Interviewer: The target is the VWFA domain of the Caenorhabditis elegans transmembrane cell adhesion receptor mua-3: DLVFLIDGSGSIGSYVFKNEVLRFVREFVELFEIGRSKTRVGLIQYSDQIRHEFDLDQYGDRDSLLKGISETQYLTGLTRTGAAIQHMVQEGFSERRGARPQQSDIARVAIILTDGRSQDNVTGPADSARKLSINTFAIGVTDHVLASELESIAGSPNRWFYVDKFKDLDTRLRSMI

The starting minibinder is: SLFRDLSATLRGYSAEVVVYAGFLIVFAAAVIRQYRREGEVRPRELASFLKLRRTLRARMPASVLRRLMRLVERAAAQ

Predicted structure:
Amino acid sequence: DLVFLIDGSGSIGSYVFKNEVLRFVREFVELFEIGRSKTRVGLIQYSDQIRHEFDLDQYGDRDSLLKGISETQYLTGLTRTGAAIQHMVQEGFSERRGARPQQSDIARVAIILTDGRSQDNVTGPADSARKLSINTFAIGVTDHVLASELESIAGSPNRWFYVDKFKDLDTRLRSMI
Amino acid sequence: SLFRDLSATLRGYSAEVVVYAGFLIVFAAAVIRQYRREGEVRPRELASFLKLRRTLRARMPASVLRRLMRLVERAAAQ
């Protein structure tokens, strides 16, 4: 079971949301076999509100899943990453939303895409996710990302990464190799 | 298809390794797309790609990683 938790706050911006966040989600899910007995994918968008874009059992094939991801509408609003993670822990992997039982040996993976500027505490909710054996990974989606918040979300230095959309020409030379 | 080849390459590996491999492919494609489009590489994306490659290098034999890197090249060619 794979759940994406995507930051739809106003600081992300519509371009980054559409062209980086949703693209990442589409490209990542294309790498897996999609199906009820294979990989199930759910999508939750958050800001100061939480919207389930689709549940784990809603799409049973790759093409319908990719279409559902592409139709996701940007919320805007504030950034409450901690509340969103808590909701994911409570509801995102529930059997009501199409998750397989925890005892079924099905891996639970959560990928949080955010700019890392939460207005609430992320540490407690992230710890709760790990206590329930949810494999959490964090992807920073802007230049503004706070690495410390991403690491708190991911729980390990090896489980958070950057997606960076912009750099100026002066920094281009510093990125050699 | 790409997902079948990826599945065959990663059979028997943990979900964590599979996730890292997926990230590797996506970040590599993003780096190559940016390079093709603008002739430059984003420093943080490159760093993330190298971090992912290093992480996977520690988790699998070199031959498996080489096979995975060929799949990355295929994904980047689109």
């Amino acid at each position: 079971d794979l759940v994406f938790l995507i930051d739809g706050s106003g600081s992300i911006g519509s371009y980054v949301f559409k062209n980086e966040v949703l693209r990442f989600v589409r490209e990542f899910v294309e790498l897996f076999e999609i199906g009820r007995s294979k990989t199930r994918v759910g999508l939750i968008q958050y800001s100061d509100q939480i919207r389930h874009e689709f549940d784990l059992d809603q799409y049973g094939d790759r093409d319908s899943l990719l279409k559902g991801i592409s139709e996701t509408q940007y919320l805007t609003g504030l950034t409450r990453t901690g509340a969103a993670i808590q909701h994911m822990v409570q509801e995102g992997f529930s059997e009501r939303r199409g998750a397989r039982p925890q005892q079924s040996d099905i891996a639970r993976v959560a990928i949080i895409l955010t700019d890392g500027r939460s207005q609430d505490n992320v540490t407690g909710p992230a710890d709760s996710a790990r206590k329930l054996s949810i494999n959490t990974f964090a992807i920073g989606v802007t230049d503004h990302v706070l690495a410390s918040e991403l690491e708190s979300i991911a729980g390990s230095p090896n489980r958070w990464f950057y997606v960076d959309k912009f750099k100026d020409l002066d920094t281009r030379l510093r990125s050699m190799i | 298809s790409l997902f079948r080849d990826l599945s065959a390459t990663l059979r028997g590996y943990s979900a964590e390794v599979v996730v890292y491999a997926g990230f590797l492919i996506v970040f590599a494609a993003a780096v190559i797309r940016q390079y093709r489009r603008e002739g430059e590489v984003r420093p943080r994306e490159l760093a993330s790609f190298l971090k992912l490659r290093r992480t996977l290098r520690a988790r699998m034999p070199a031959s498996v990683l080489r096979r995975l890197m060929r799949l990355v090249e295929r994904a980047a060619a689109q």

Designer: All structures and binding effects here are computed predictions, with no experimental measurements behind them.

Interviewer: On the binder, Phe27 in helix 2 touches target Phe24, Phe161, Tyr162 and Val163, loop residue Arg42 touches target Asp164, and Leu46 in helix 3 has no steady partner. Would Phe27Ile/Arg42Ala/Leu46Phe help or hurt?

Designer: It is predicted to help, and becomes the parent. Ile27 keeps only target Val163, Ala42 meets target Lys165, and Phe46 makes no lasting contact. The contacts don't explain the gain or single out a mutation.

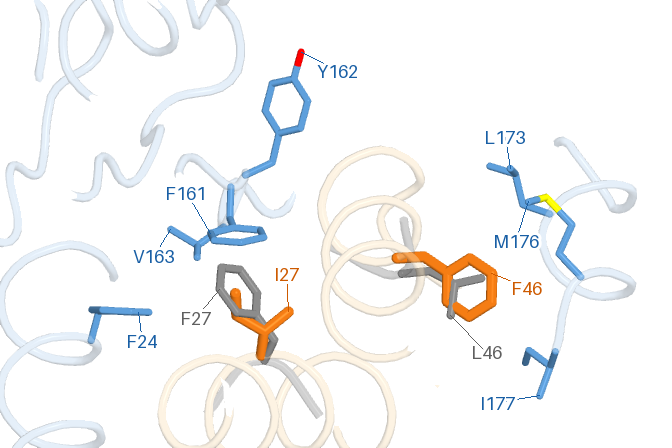
Phe27Ile and Leu46Phe with target Phe24, Phe161, Tyr162 and Val163; old side chains are gray, new ones orange and target residues blue. Throughout, dashed lines are the polar contacts of just the one model drawn; the discussion ignores those that don't recur across predictions.

Interviewer: Binder Phe3 in helix 1 lies against target Leu31, Phe32, Glu33 and Arg62, while Thr55 in helix 3 grazes target Asn158. True or false: Phe3Ala/Thr55Ile changes binding very little.

Designer: False; predicted binding improves, and this is the new parent. Ala3 keeps target Leu31 and Phe32, binder Leu2 joins it on Leu31, and Ile55 rests on target Asn158 and Phe161. Extra hydrophobic cover for Phe161 may contribute, though either mutation could be responsible.

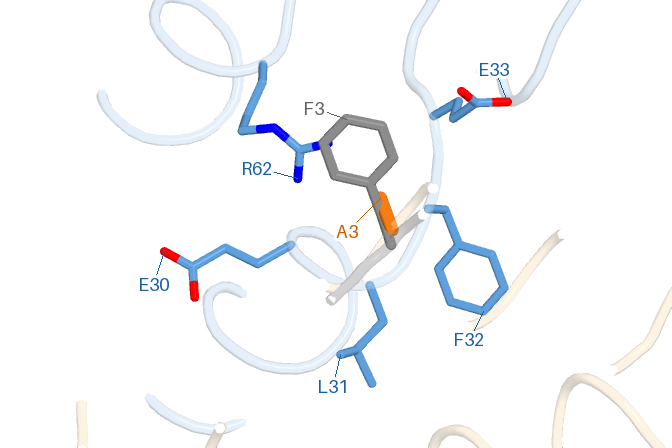
Phe3Ala with target Leu31, Phe32, Glu33 and Arg62.

Interviewer: Binder Glu38 in helix 2 forms a salt bridge with target Lys167, and Arg44 in helix 3 contacts target Tyr162 and Asp164. Which way does Glu38Ala/Arg44Trp move binding?

Designer: Downward, in the prediction. The bridge disappears, Trp44 keeps only Tyr162, and binder Glu40 and Pro43 leave Lys167. Both mutations remove a charge that complements the target, which may explain the loss.

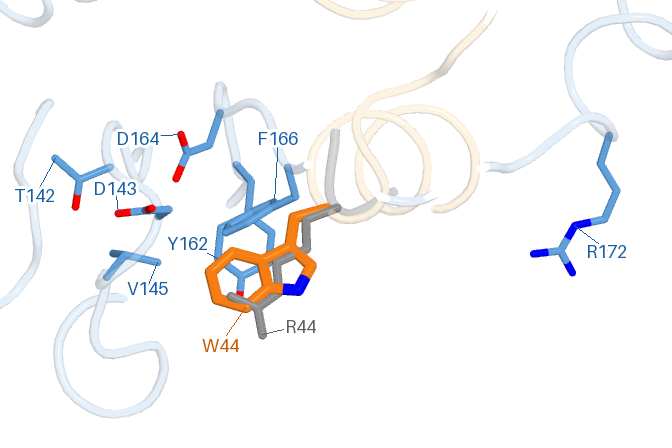
Arg44Trp with target Asp143, Tyr162 and Asp164.

Interviewer: Binder Leu6 in helix 1 touches target Leu31, and Ala15 in helix 2 just reaches target Ala107. Can you sum up Leu6Asp/Ala15Arg?

Designer: Decline, predicted to be large. Arg15 settles against Ala107, but Asp6 hardly reaches Leu31, and binder Leu2 loses it too. A carboxylate is probably a poor partner for that hydrophobic side chain.

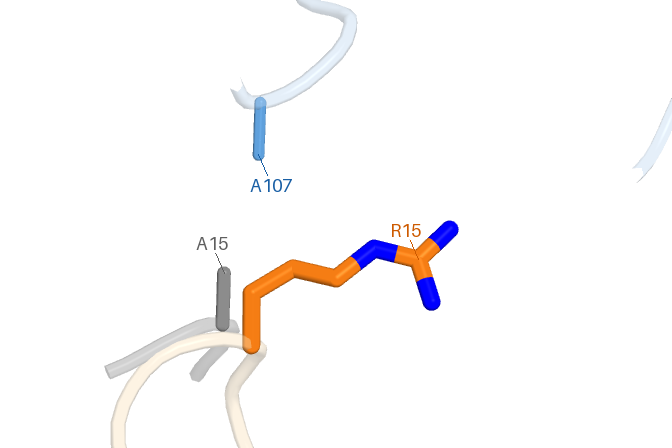
Ala15Arg with target Ala107.

Interviewer: Binder Gly22 in helix 2 skims target Phe28 and Leu31. Ser48 in helix 3 touches target Phe161 and Tyr162, hydrogen-bonding to the latter's backbone. How do you rate Gly22Thr/Ser48Leu?

Designer: Most likely very harmful, by the prediction. Thr22 presses against target Phe28, Leu31 and Phe32, while Leu48 keeps only Phe161 and loses the hydrogen bond. Binder Phe23, Val26 and Ile27 also shed contacts, suggesting that the added bulk disturbs the fit.

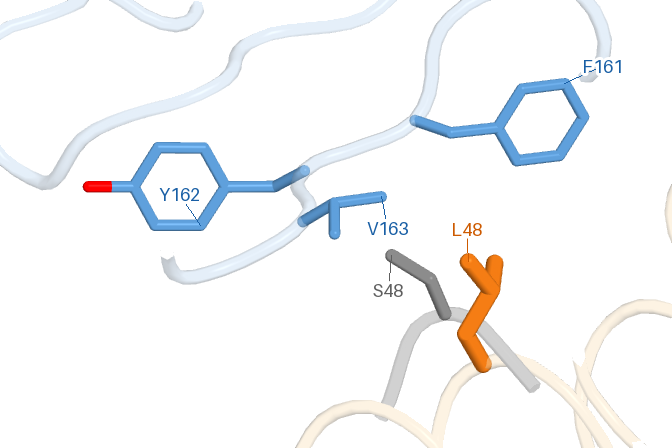
Ser48Leu with target Phe161, Tyr162 and Val163.

Interviewer: Binder Tyr20 in helix 2 touches target Phe137, Asn158 and Phe161, bonding to the Asn158 backbone. Glu38 pairs with target Lys167, and Arg44 meets target Tyr162 and Asp164. Would Tyr20Trp/Glu38Trp/Arg44Tyr help or hurt?

Designer: It is expected to hurt. Trp20 and Tyr44 keep those partners, but Trp38 only brushes target Arg172, and the neighboring stretch of binder releases target Lys165 and Lys167. Lost charge pairing is again a plausible cause.

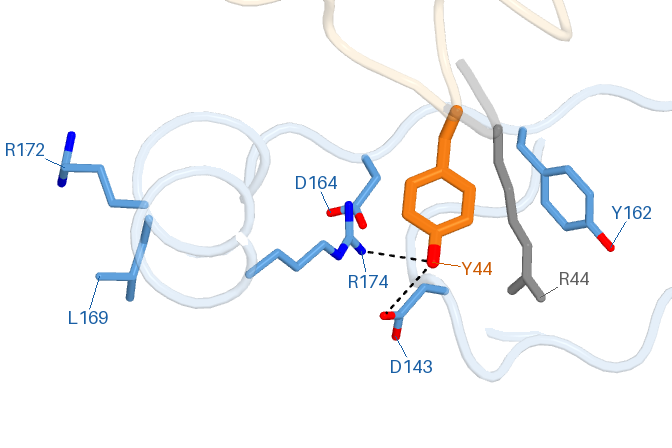
Arg44Tyr with target Asp143, Tyr162 and Asp164.

Interviewer: Binder Ala3 sits on target Leu31 and Phe32, and Arg44 on target Tyr162 and Asp164. True or false: Ala3Arg/Arg44Ser makes little difference.

Designer: False; computed binding deteriorates. Arg3 gains a salt bridge with target Glu33 but approaches the positive charge of target Arg62, and Ser44 loses Asp164. Repulsion, the lost contact or both may outweigh the new bridge.

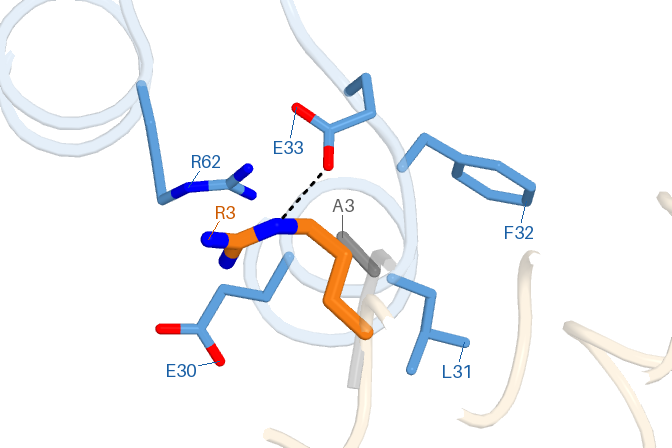
Ala3Arg with target Leu31, Phe32, Glu33 and Arg62.

Interviewer: Binder Ile27 touches target Val163, and Leu52 in helix 3 touches target Phe161. In which direction does Ile27Met/Leu52Lys take binding?

Designer: Sharply downward, as modelled. No reliable bound arrangement emerges, so I can't describe new contacts. Burying lysine's charge against Phe161 could be costly, but Met27 may also matter.

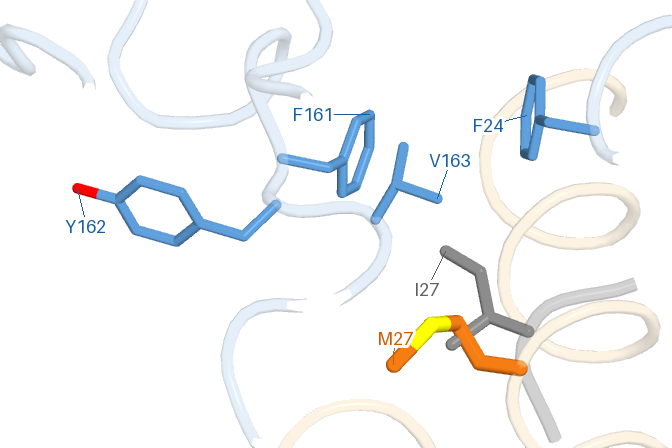
Ile27Met with target Phe24, Phe161, Tyr162 and Val163.

Interviewer: In the binder's helix 3, Glu45 touches target Val163 and forms a salt bridge with target Lys165. Lys51 lies along target Asn158 and Phe161 and bonds to the target backbone at Pro157 and Trp160. What effect does Glu45Arg/Lys51Ile have?

Designer: None; predicted binding is about the same, so the parent stays. Ile51 loses those hydrogen bonds, but Arg45 bonds to the backbone of Val163, and binder Gln34 to that of Lys165. Gains and losses may cancel.

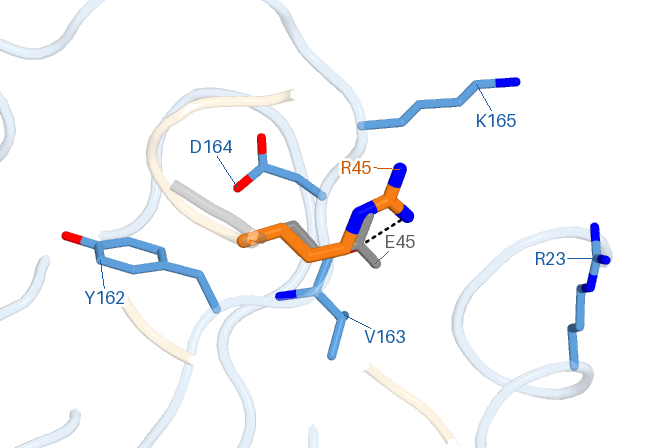
Glu45Arg with target Val163, Asp164 and Lys165.

Interviewer: Binder Phe23 in helix 2 nestles among target Phe24, Phe28, Ile111, Phe137, Ile139 and Phe161, with Ile27 on target Val163. What is your rating of Phe23Val/Ile27Tyr?

Designer: Strongly harmful, according to the prediction. Val23 reaches only Phe28 and Phe161. Tyr27 spreads further and bonds to the backbone of target Tyr162 and Val163, but that apparently cannot make up for an underfilled hydrophobic pocket.

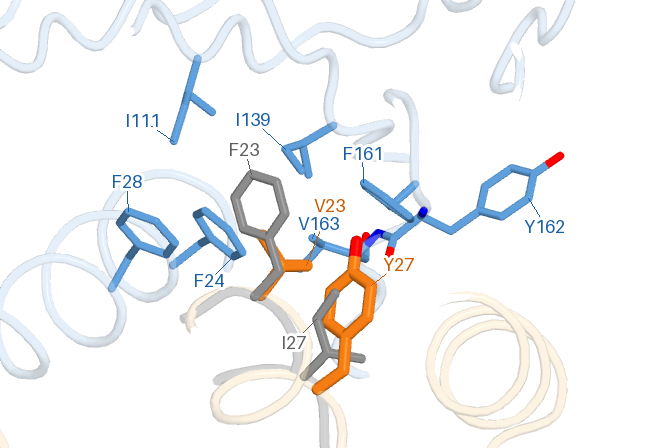
Phe23Val and Ile27Tyr with target Phe24, Phe28, Ile111, Ile139 and Phe161.

Interviewer: In the binder's helix 2, Ile25 contacts target Leu31, and Gln34 grazes target Lys165 and Lys167. Does Ile25Tyr/Gln34Arg help or hurt?

Designer: It hurts predicted binding greatly. Tyr25 keeps Leu31 and hydrogen-bonds to target Glu30, while Arg34 bonds to the backbone of target Asp164 and Lys165. Binder Leu2, Ala3 and Glu16 lose contacts, perhaps through a shifted fit, but that doesn't clearly explain so large a drop.

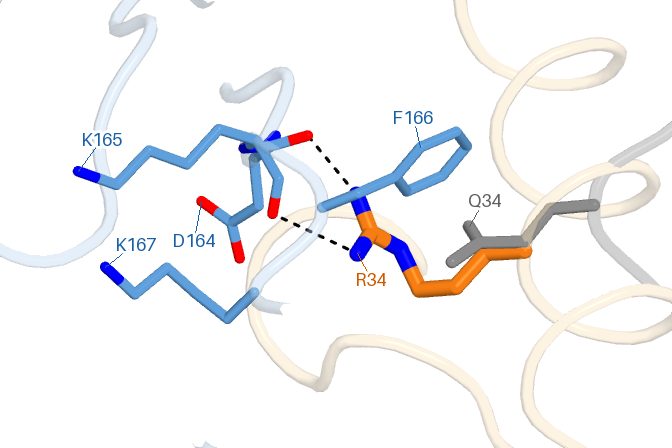
Gln34Arg with target Asp164, Lys165, Phe166 and Lys167.

Interviewer: Binder Leu6 rests on target Leu31, and Phe23 fills the target's hydrophobic pocket. True or false: Leu6Asp/Phe23Gly leaves binding much as it is.

Designer: False; modelled binding deteriorates severely. Asp6 still touches Leu31, but Gly23 has only a glancing contact with target Phe28. Emptying the pocket and placing a charge beside leucine may both be costly.

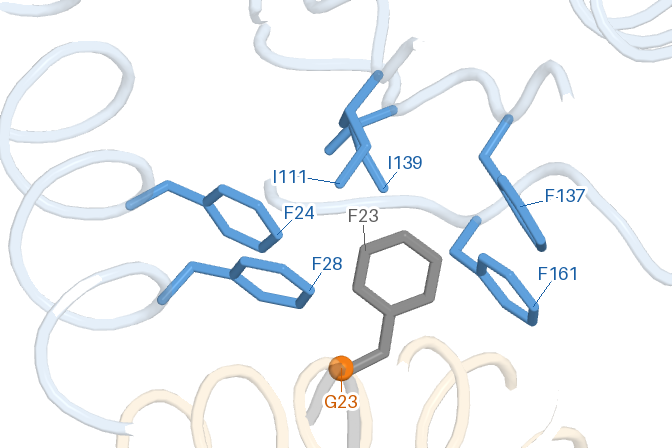
Phe23Gly with target Phe24, Phe28, Ile111, Phe137, Ile139 and Phe161.

Interviewer: Binder Val26 in helix 2 fits against target Phe24, Glu27 and Phe28, and Leu52 against target Phe161. Which way does binding go with Val26Phe/Leu52Lys?

Designer: Steeply down in the prediction, with no dependable placement of the binder. Phe26 may be too large for valine's space. Lys52 is shared with the earlier variant that lacks a reliable placement, which makes it a suspect without isolating it.

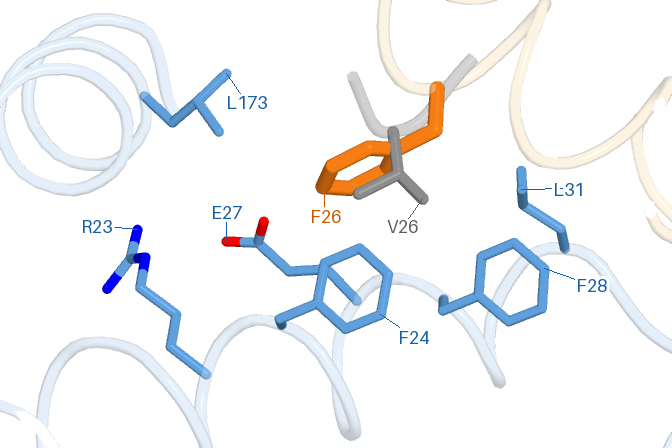
Val26Phe with target Phe24, Glu27 and Phe28.

Interviewer: In the binder's helix 2, Val18 touches target Phe32, while Ala28 has no consistent target contact. A verdict on Val18Arg/Ala28Gly?

Designer: Improvement, as computed, and it becomes the parent. Arg18 only skims Phe32 and Gly28 stays off the target, while binder Glu16 and Tyr20 lose packing against target Arg159 and Asn158, respectively. These contacts don't account for the gain.

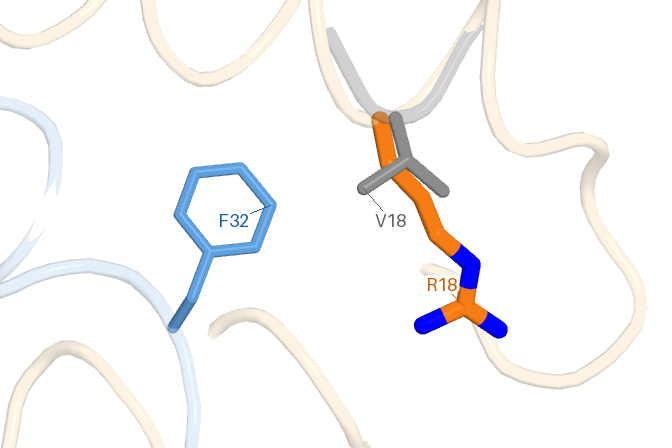
Val18Arg with target Phe32.

Interviewer: Binder loop residue Val41 has no steady partner. In helix 3, Pro43 touches target Lys167 and Asp168, and Glu45 touches target Val163 and pairs with target Lys165. How would you rate Val41Phe/Pro43Arg/Glu45Ser?

Designer: Most likely harmful to predicted binding. Phe41 finds no partner, while Arg43 and Ser45 trade the old contacts for backbone hydrogen bonds with target Asp164. These may not repay the loss of the salt bridge and of proline's rigidity at the helix start.

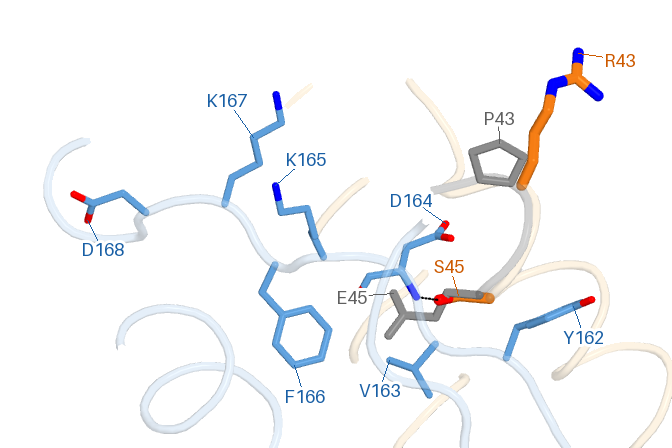
Glu45Ser and Pro43Arg with target Asp164, Lys165, Lys167 and Asp168.

Interviewer: Binder Pro43 leans on target Lys167 and Asp168, and Ser48 bonds to the backbone of target Tyr162. Would Pro43Gly/Ser48Tyr help or hurt?

Designer: It is predicted to hurt badly. Gly43 just grazes target Val163 and Leu169, Tyr48 bonds to the backbone of target Phe161 instead, and binder Glu38 and Glu40 release Lys167. A looser helix start and a bulky ring could both unsettle this edge.

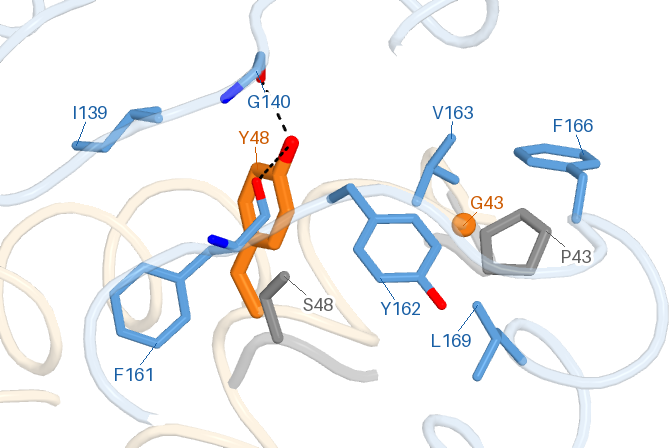
Ser48Tyr and Pro43Gly with target Phe161, Tyr162, Val163 and Leu169.

Interviewer: Binder Ala3 touches target Leu31 and Phe32, Arg36 in helix 2 has no steady contact, and Leu52 meets target Phe161. True or false: Ala3Leu/Arg36Tyr/Leu52Phe hardly alters binding.

Designer: False; predicted binding falls a long way. Leu3 adds target Glu33, Tyr36 stays clear, and Phe52 keeps Phe161. However, binder Tyr20 loses Phe161 and binder Phe23 loses target Ile139, so the larger side chains may disrupt the central packing.

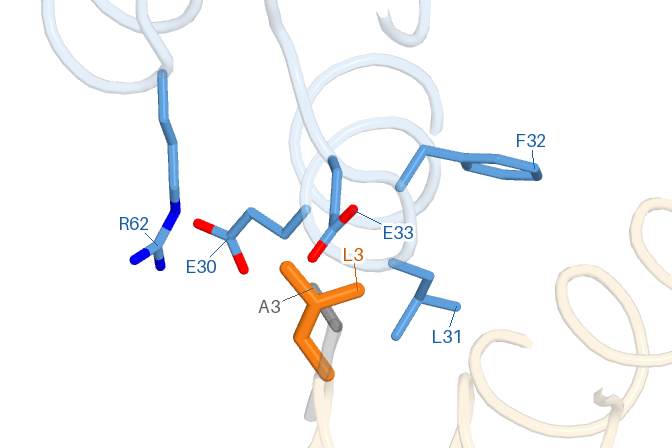
Ala3Leu with target Leu31, Phe32 and Glu33.

Interviewer: Which design comes out best overall?

Designer: The one carrying Phe3Ala/Val18Arg/Phe27Ile/Ala28Gly/Arg42Ala/Leu46Phe/Thr55Ile. It has a confidently modelled interface and is predicted to bind far better than the start.

Its sequence is: SLARDLSATLRGYSAEVRVYAGFLIVIGAAVIRQYRREGEVAPREFASFLKLRRILRARMPASVLRRLMRLVERAAAQ

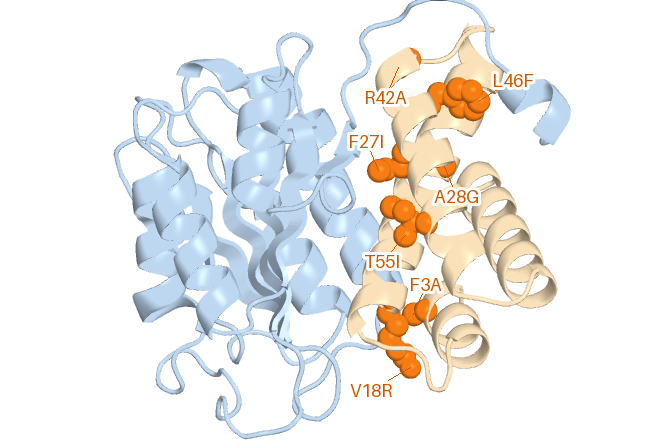
The whole final complex, with the target pale blue, the binder pale orange and side chains that differ from the start as orange spheres.

Interviewer: What does this target want from a binder?

Designer: The mutations come in groups, so preferences at single positions are inferences. The predictions favor a closely fitted hydrophobic center: binder Phe23 filling the pocket, compact Val26 and Ile27 beside it, and Tyr20 with aliphatic Leu52 and Ile55 around target Phe161. Near target Leu31, they favor a small residue at binder position 3 and nonpolar ones at 6 and 25.

At the rim, they favor small, polar Ser48 bonding to the target backbone, Pro43 starting helix 3, and complementary charges, with Glu38 facing target Lys167 and Arg44 facing target Asp164. They argue against shrinking binder position 23, putting charge at 6 or 52, and adding bulk at 22, 26, 48 or 52, even when the variant gains contacts elsewhere.